Substitutions in a nanobody designed against a SnoaL-like protein

The target was a SnoaL-like domain-containing protein from Actinomycetes, possibly a single domain of it, with this sequence: MTAEPASLAAREAVRDTLAAYTHAGDRYRLDDLAALFTEDGVLEIRGREPARGRAAIVAALTAPGGESRTTRFFVRHFVTNVWFEELTVDVARVASYFAVLTPSGLDHWGRYRDELVPVGDRWLFRHRRVTVDAAAPDSSVPAELLR

Its site consisted mainly of loops, with contributions from helices and strands, and mixed hydrophobic side chains with polar and backbone groups.

The starting nanobody had this sequence: EVQLVESGGGLVQPGGSLRLSCAASGRTSGIKRMAWFRQAPGQEREFVAGIFVRSGFTLYADSVRGRFTNSRDNSKNTLYLQMNSLRAEDTAVYYCAATAKGYWGGGFGEGVFEYWGQGTLVTVSS

Predicted structure:
Amino acid sequence: MTAEPASLAAREAVRDTLAAYTHAGDRYRLDDLAALFTEDGVLEIRGREPARGRAAIVAALTAPGGESRTTRFFVRHFVTNVWFEELTVDVARVASYFAVLTPSGLDHWGRYRDELVPVGDRWLFRHRRVTVDAAAPDSSVPAELLR
Amino acid sequence: EVQLVESGGGLVQPGGSLRLSCAASGRTSGIKRMAWFRQAPGQEREFVAGIFVRSGFTLYADSVRGRFTNSRDNSKNTLYLQMNSLRAEDTAVYYCAATAKGYWGGGFGEGVFEYWGQGTLVTVSS
Repeated sequence: MTAEPASLAAREAVRDTLAAYTHAGDRYRLDDLAALFTEDGVLEIRGREPARGRAAIVAALTAPGGESRTTRFFVRHFVTNVWFEELTVDVARVASYFAVLTPSGLDHWGRYRDELVPVGDRWLFRHRRVTVDAAAPDSSVPAELLR
Repeated sequence: EVQLVESGGGLVQPGGSLRLSCAASGRTSGIKRMAWFRQAPGQEREFVAGIFVRSGFTLYADSVRGRFTNSRDNSKNTLYLQMNSLRAEDTAVYYCAATAKGYWGGGFGEGVFEYWGQGTLVTVSS
């Protein structure tokens, strides 16, 4: 089966948005990250209240208490197994895995379930659901996010 | 329920060395991170060095990198700060901090630490 050129462009635009999210997050550029959501977009992290809208998304991801570049260590999200469960002219539904590395090694890992919609030449998240499946013993992932 | 006690502070000439110790006691088994902060008179408390208890990974403030070494003796639940090539601007009260809590985002920001020692004074003076 051969994909149409428009379908290929949509797939690439969606993959670019997934990658842009991780680059923005890993560099703590939370306004850039939130801009990858629609204005009414939702970030849902299992174990927490859903964050609705860009301002709430920034707040949900903001580190507590005096966070600065001098007190942060690097974080690297690796997203793999990107699978398009549905792709139409109006919506993309995508499943993927993520693993997070820090200077201490593998920190935590889990799954993304995403819904994206076209906005101009881009595809933006309307909904991202994050499930953390496991974490290393000294991980910074709060215990309430783990099953 | 975690108690932290710092020791090893004192008066030293510029270029000298000191080694600080922080002994942790109480319910220490859940401690994930420890750190050193310092506060000079009239200044905000600032981060010096932090360590992941399990992995031993250490992060340093730029002002101390290459001069200070953070390490931990797991058998004694003791955090050490070896301070070499000391300068007048290193004069401060040094605090040990620890936390068992996780939070999204990670880091060694002051707000993540729930246990604090009383501090030990380091004076670098000619």

Both chains are numbered sequentially, without an antibody numbering scheme. All structures and binding outcomes here came from computed predictions, not measurements.

In the starting model, the binder's CDR1, CDR2 and CDR3 loops converged on target Phe73 and also reached the target loop around Ser140, while framework residues lay against target Thr71. Each variant was made from and compared with the best design so far, called the parent.

The first substitution, W104F, changed a CDR3 tryptophan that rested against target Ile45, Val132, Val141, Pro142 and Leu145. The variant ranked level with the parent and was not kept. Phenylalanine retained only Ile45 and Leu145, suggesting that a smaller aromatic ring covered enough of this hydrophobic patch.

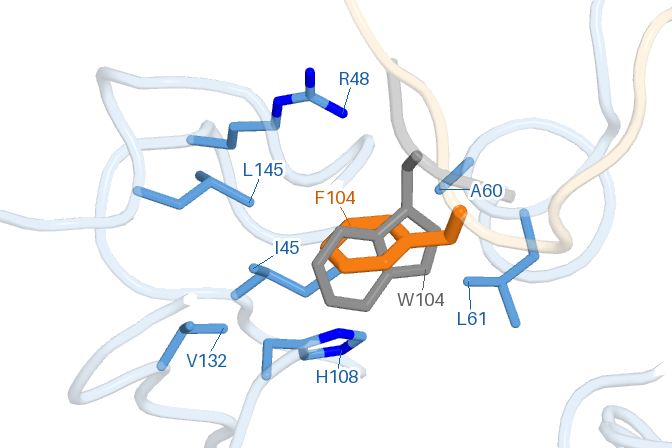
W104F is shown near target Ile45, Val132 and Leu145, with the old side chain gray, the new one orange and target residues blue. Each close-up shows one of several predicted models, with close polar atoms joined by dashes; the text follows the consensus of the predictions, so the two can differ.

In CDR2, F52Y added a hydroxyl to a ring that touched target Phe73 and Ser104. This variant ranked lower. It could not be placed reliably on the target, so its contacts were unknown, but the hydroxyl may have lacked room or a polar partner.

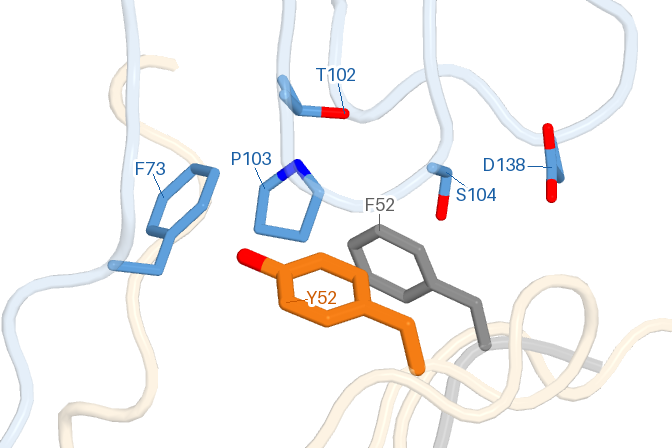
F52Y is shown with target Phe73, Ser104 and Asp138.

F52M replaced the same ring, beside target Phe73 and Ser104, with a flexible hydrophobic chain. The variant ranked higher and became the parent. Met52 kept only the Phe73 contact. Elsewhere, binder Gly106 gained a backbone hydrogen bond with target Phe73 and binder Tyr103 reached target Ala63, while binder Lys32 stopped touching target Asp138. A more adaptable side chain may have let CDR3 settle around Phe73.

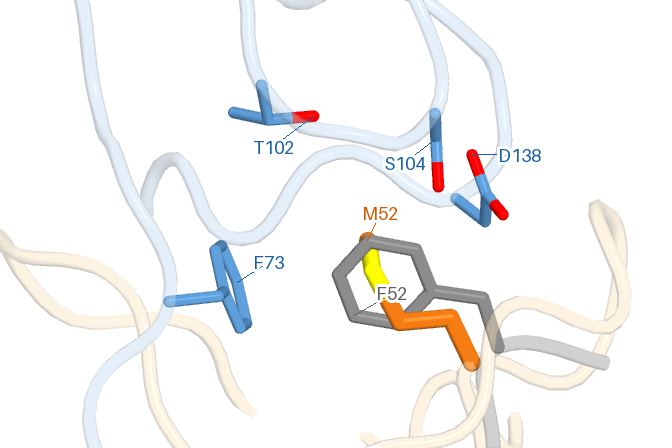
F52M is shown with target Phe73, Thr102 and Ser104.

G107I put a branched side chain on a CDR3 glycine whose backbone hydrogen-bonded to target Glu67. The ranking fell far below the parent's. No dependable arrangement of the complex emerged, perhaps because isoleucine was too bulky for this part of the loop.

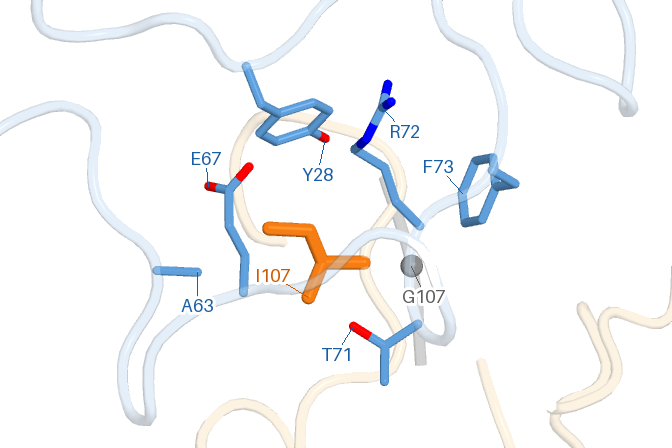
G107I appears among target Glu67, Thr71, Arg72 and Phe73.

F108S removed a CDR3 ring that lay against target Phe73, at a residue whose backbone bonded to that of target Thr71. The variant ranked far lower, and its position on the target was uncertain. Serine could in principle make the same backbone bond, so the missing ring was the likelier cause.

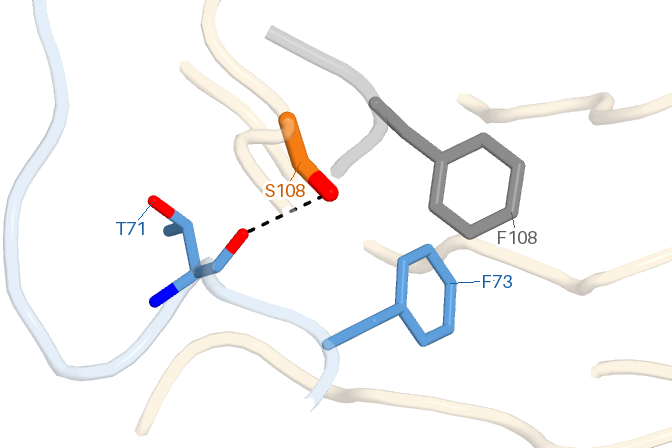
F108S is shown beside target Thr71 and Phe73.

F108Y instead added a hydroxyl to this partner of target Thr71 and Phe73. It too ranked far lower and gave no reliable model. Together, the two variants suggested that the position needed a large side chain with a nonpolar tip.

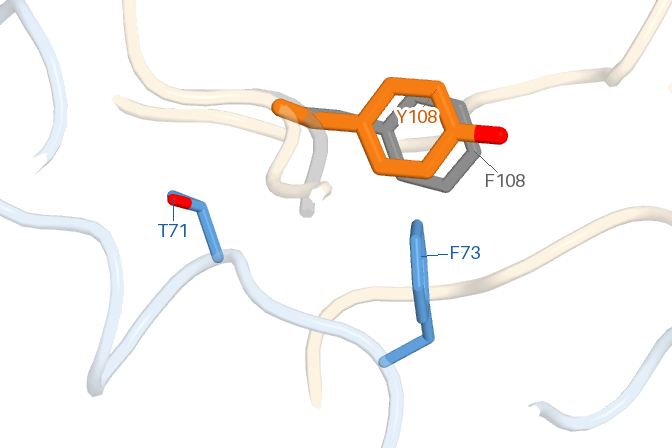
F108Y is shown beside target Thr71 and Phe73.

G102M enlarged a CDR3 glycine that only grazed target Ser140, Val141 and Pro142. The result ranked lower. Methionine lay against target Ser139, Ser140 and Val141, and binder Met52 reached target Pro103. The added contacts did not explain the decline, although the loop may have depended on glycine's small size or backbone freedom.

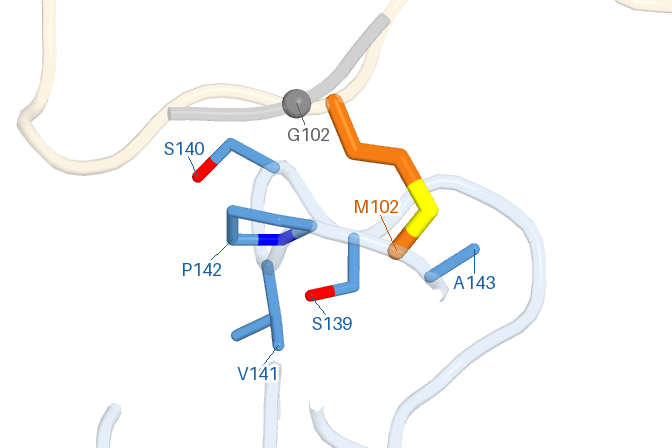
G102M appears alongside target Ser139, Ser140, Val141 and Pro142.

G106N altered the CDR3 glycine that shared a backbone hydrogen bond with target Phe73. The ranking hardly moved, and the parent stayed. Asparagine preserved that bond, added another to the Phe73 backbone, and touched target Phe73 and Val75. Binder Tyr103 gained interactions with target Ser140 but lost Ala63. There was evidently room for the amide, but no net benefit.

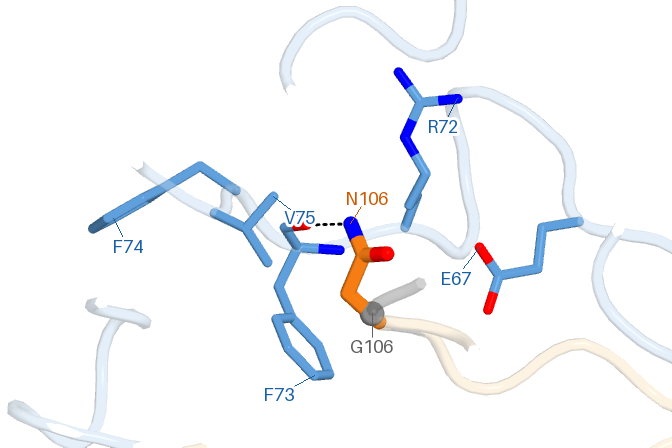
G106N is shown with target Phe73, Phe74 and Val75.

R54Y exchanged a CDR2 arginine lying against target Pro137 and Asp138. This variant ranked about the same and was set aside. Tyr54 kept both contacts and gained a backbone hydrogen bond to Asp138, which binder Met52 and Ser55 now also engaged. Loss of the bond between binder Gly106 and target Phe73 may have offset these gains, and the positive charge appeared dispensable.

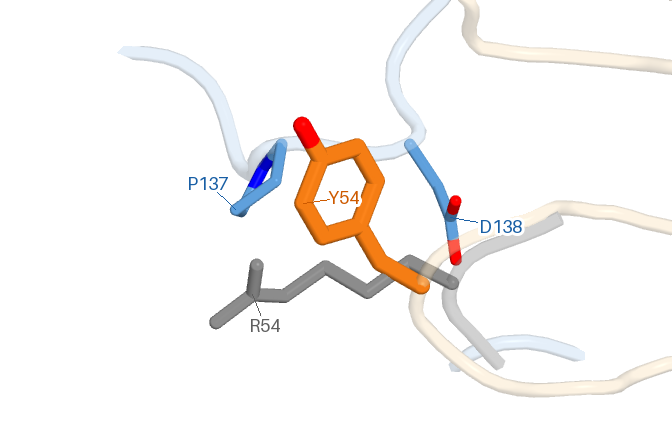
R54Y is shown beside target Pro137 and Asp138.

M52L replaced the methionine touching target Phe73. The two designs ranked alike, so methionine remained. Leucine contacted target Phe73 and Pro103. Across all the residues tried there, position 52 seemed to suit a nonaromatic hydrophobic chain better than a ring.

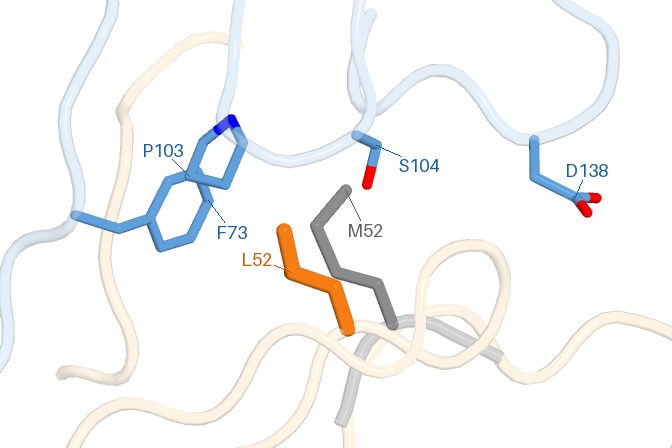
M52L appears with target Phe73, Pro103 and Ser104.

K101P changed a CDR3 lysine that had no consistent contact with the target. The variant ranked far higher and became the parent, carrying F52M with it. Pro101 rested on target Ser140, whose backbone now bonded to binder Gly102 instead of Tyr103. Binder Lys32 moved its hydrogen bond from the backbone of target Ser139 to that of Pro137, and binder Ser55 gained one to target Asp138. Proline restricts backbone rotation, and it may have held CDR3 in a shape that matched this target loop.

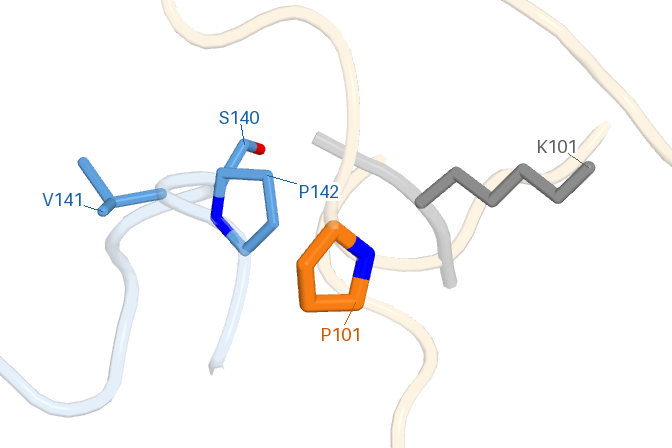
K101P is shown with target Ser140, Val141 and Pro142.

G102T altered the neighboring glycine, now bonded to the backbone of target Ser140. It ranked far lower than the new parent. Thr102 made a backbone hydrogen bond to target Arg48 instead, and binder Trp104 reached target His108, suggesting a displaced loop. As with methionine, a side chain here seemed to disturb a fit that glycine allowed.

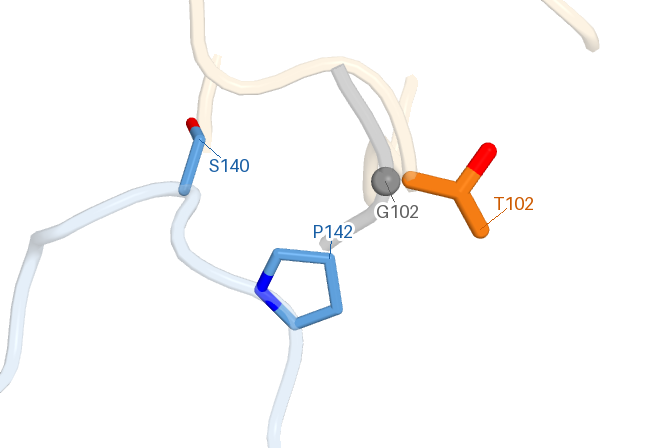
G102T appears beside target Ser140 and Pro142.

S55D introduced a charge at a CDR2 serine that hydrogen-bonded to target Ser104 and Asp138. The variant ranked far lower, with no trustworthy placement on the target. An aspartate side chain normally cannot donate a hydrogen bond as serine does, and it would probably repel Asp138.

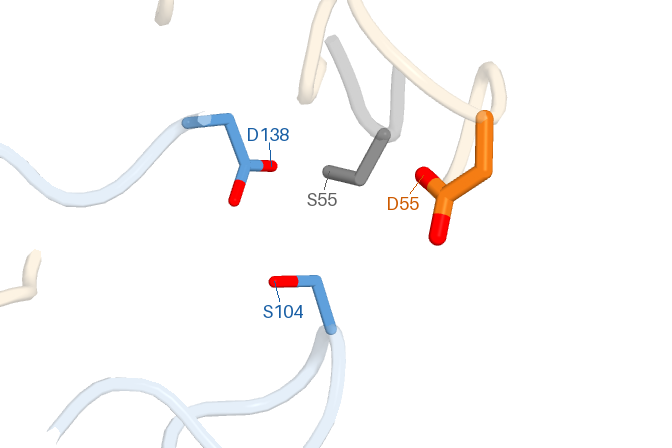
S55D is shown with target Ser104 and Asp138.

G107S modified a glycine that, in this parent, only brushed target Glu67, Thr71, Arg72 and Phe73. The ranking was essentially unchanged, and glycine was retained. Serine formed a hydrogen bond to Thr71. Although isoleucine had been tried in an earlier parent, the comparison suggested room for only a small side chain.

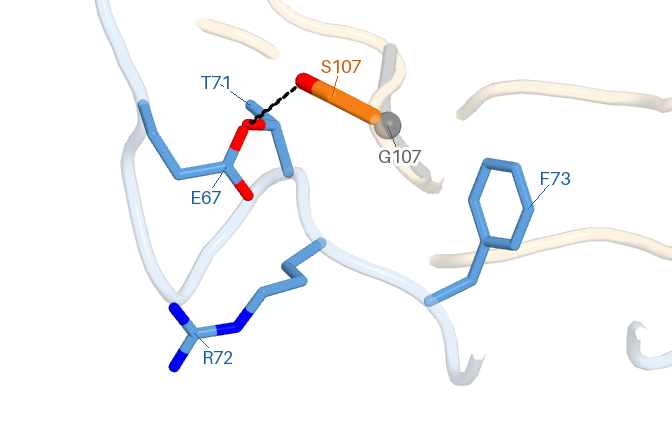
G107S appears among target Glu67, Thr71, Arg72 and Phe73.

G111Y placed a ring on a CDR3 glycine in light contact with target Pro64 and Gly65. This design ranked far lower. Tyrosine lay against both residues, so the contacts offered no clear explanation; its bulk may have strained the loop.

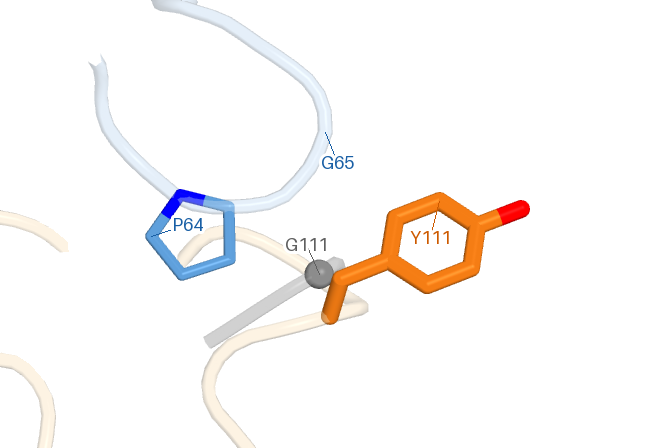
G111Y is shown beside target Pro64 and Gly65.

F57L reduced a CDR2 side chain that spanned target Phe73 and Pro103. A far lower ranking followed. Leucine kept Pro103 but lost Phe73, while the backbone of binder Gly102 gained a hydrogen bond to target Arg48. The ring's reach or flat face was probably needed to engage Phe73.

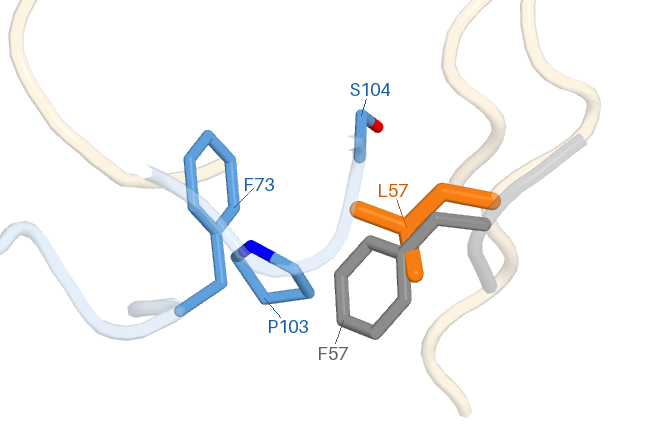
F57L is shown with target Phe73, Pro103 and Ser104.

L59F enlarged a framework leucine resting on target Thr71. The variant ranked far below the parent and could not be modelled convincingly in the complex. The rigid ring may have crowded the target segment around Thr71.

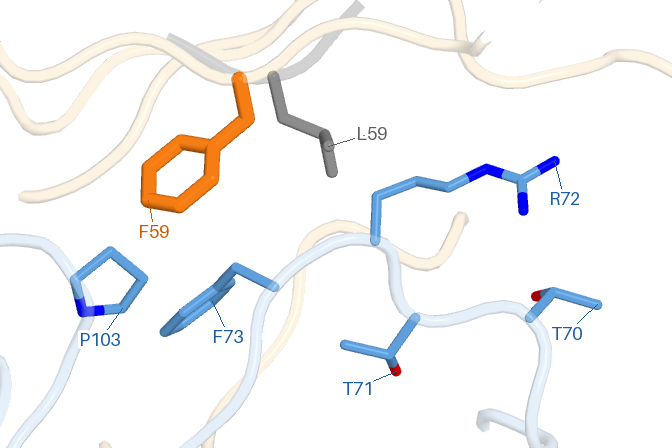
L59F appears with target Thr70, Thr71, Arg72 and Phe73.

G109L added a hydrophobic side chain to a CDR3 glycine that scarcely reached target Thr71. It ranked lower. Leucine touched target Arg72, but the backbone bond between binder Gly106 and target Phe73 disappeared. The new contact apparently did not compensate for disturbing the loop.

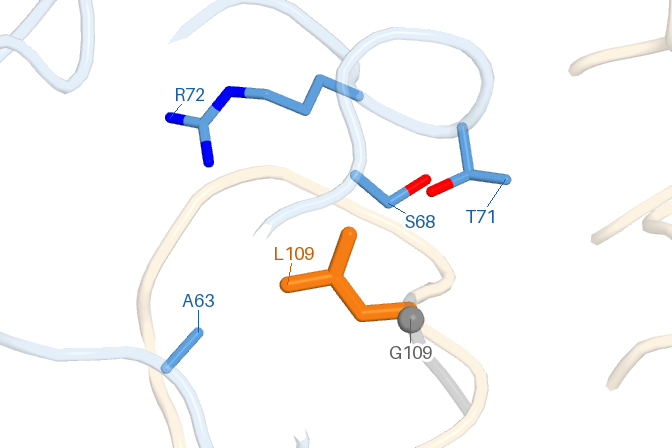
G109L is shown near target Thr71 and Arg72.

The best design carried F52M and K101P, ranked far higher than the starting nanobody, and had a confidently predicted interface. Its sequence was: EVQLVESGGGLVQPGGSLRLSCAASGRTSGIKRMAWFRQAPGQEREFVAGIMVRSGFTLYADSVRGRFTNSRDNSKNTLYLQMNSLRAEDTAVYYCAATAPGYWGGGFGEGVFEYWGQGTLVTVSS

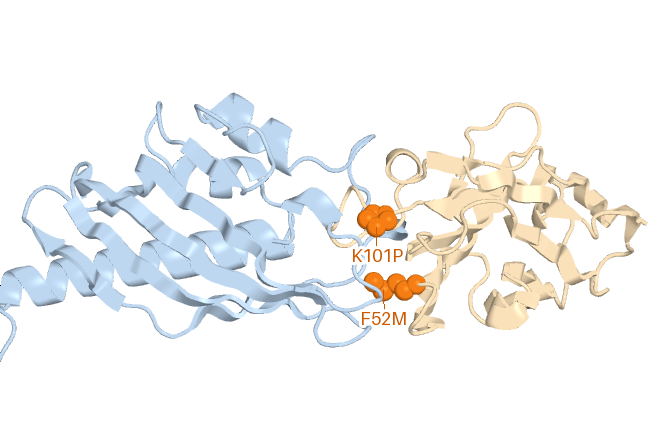
The final complex is shown with the target pale blue, the binder pale orange and the side chains that differ from the start as orange spheres.

The predictions favored a close, largely hydrophobic fit around target Phe73, which was contacted by binder Arg33, Met52, Phe57 and Phe108. They preferred methionine or leucine at binder position 52, phenylalanine at 57 and 108, and leucine at 59, against target Thr71. At binder position 104, either tryptophan or phenylalanine served on the patch around target Leu145.

Along the target loop from Pro137 to Ser140, they favored binder Pro101 followed by Gly102, with serine at 55 as a small, neutral hydrogen-bond donor; position 54 accepted arginine or tyrosine. CDR3 also relied on its backbone, through which binder Gly102, Gly106 and Phe108 bonded to target Ser140, Phe73 and Thr71, respectively.

The predictions argued against tyrosine at binder positions 52 and 108, a negative charge at 55, smaller side chains at 57 and 108, a ring at 59, and bulky or branched replacements for the glycines at 102, 107, 109 and 111. Asparagine at 106 and serine at 107 were tolerated without gain. Predicted binding seemed to depend more on a loop shape that preserved the backbone bonds than on added side-chain contact.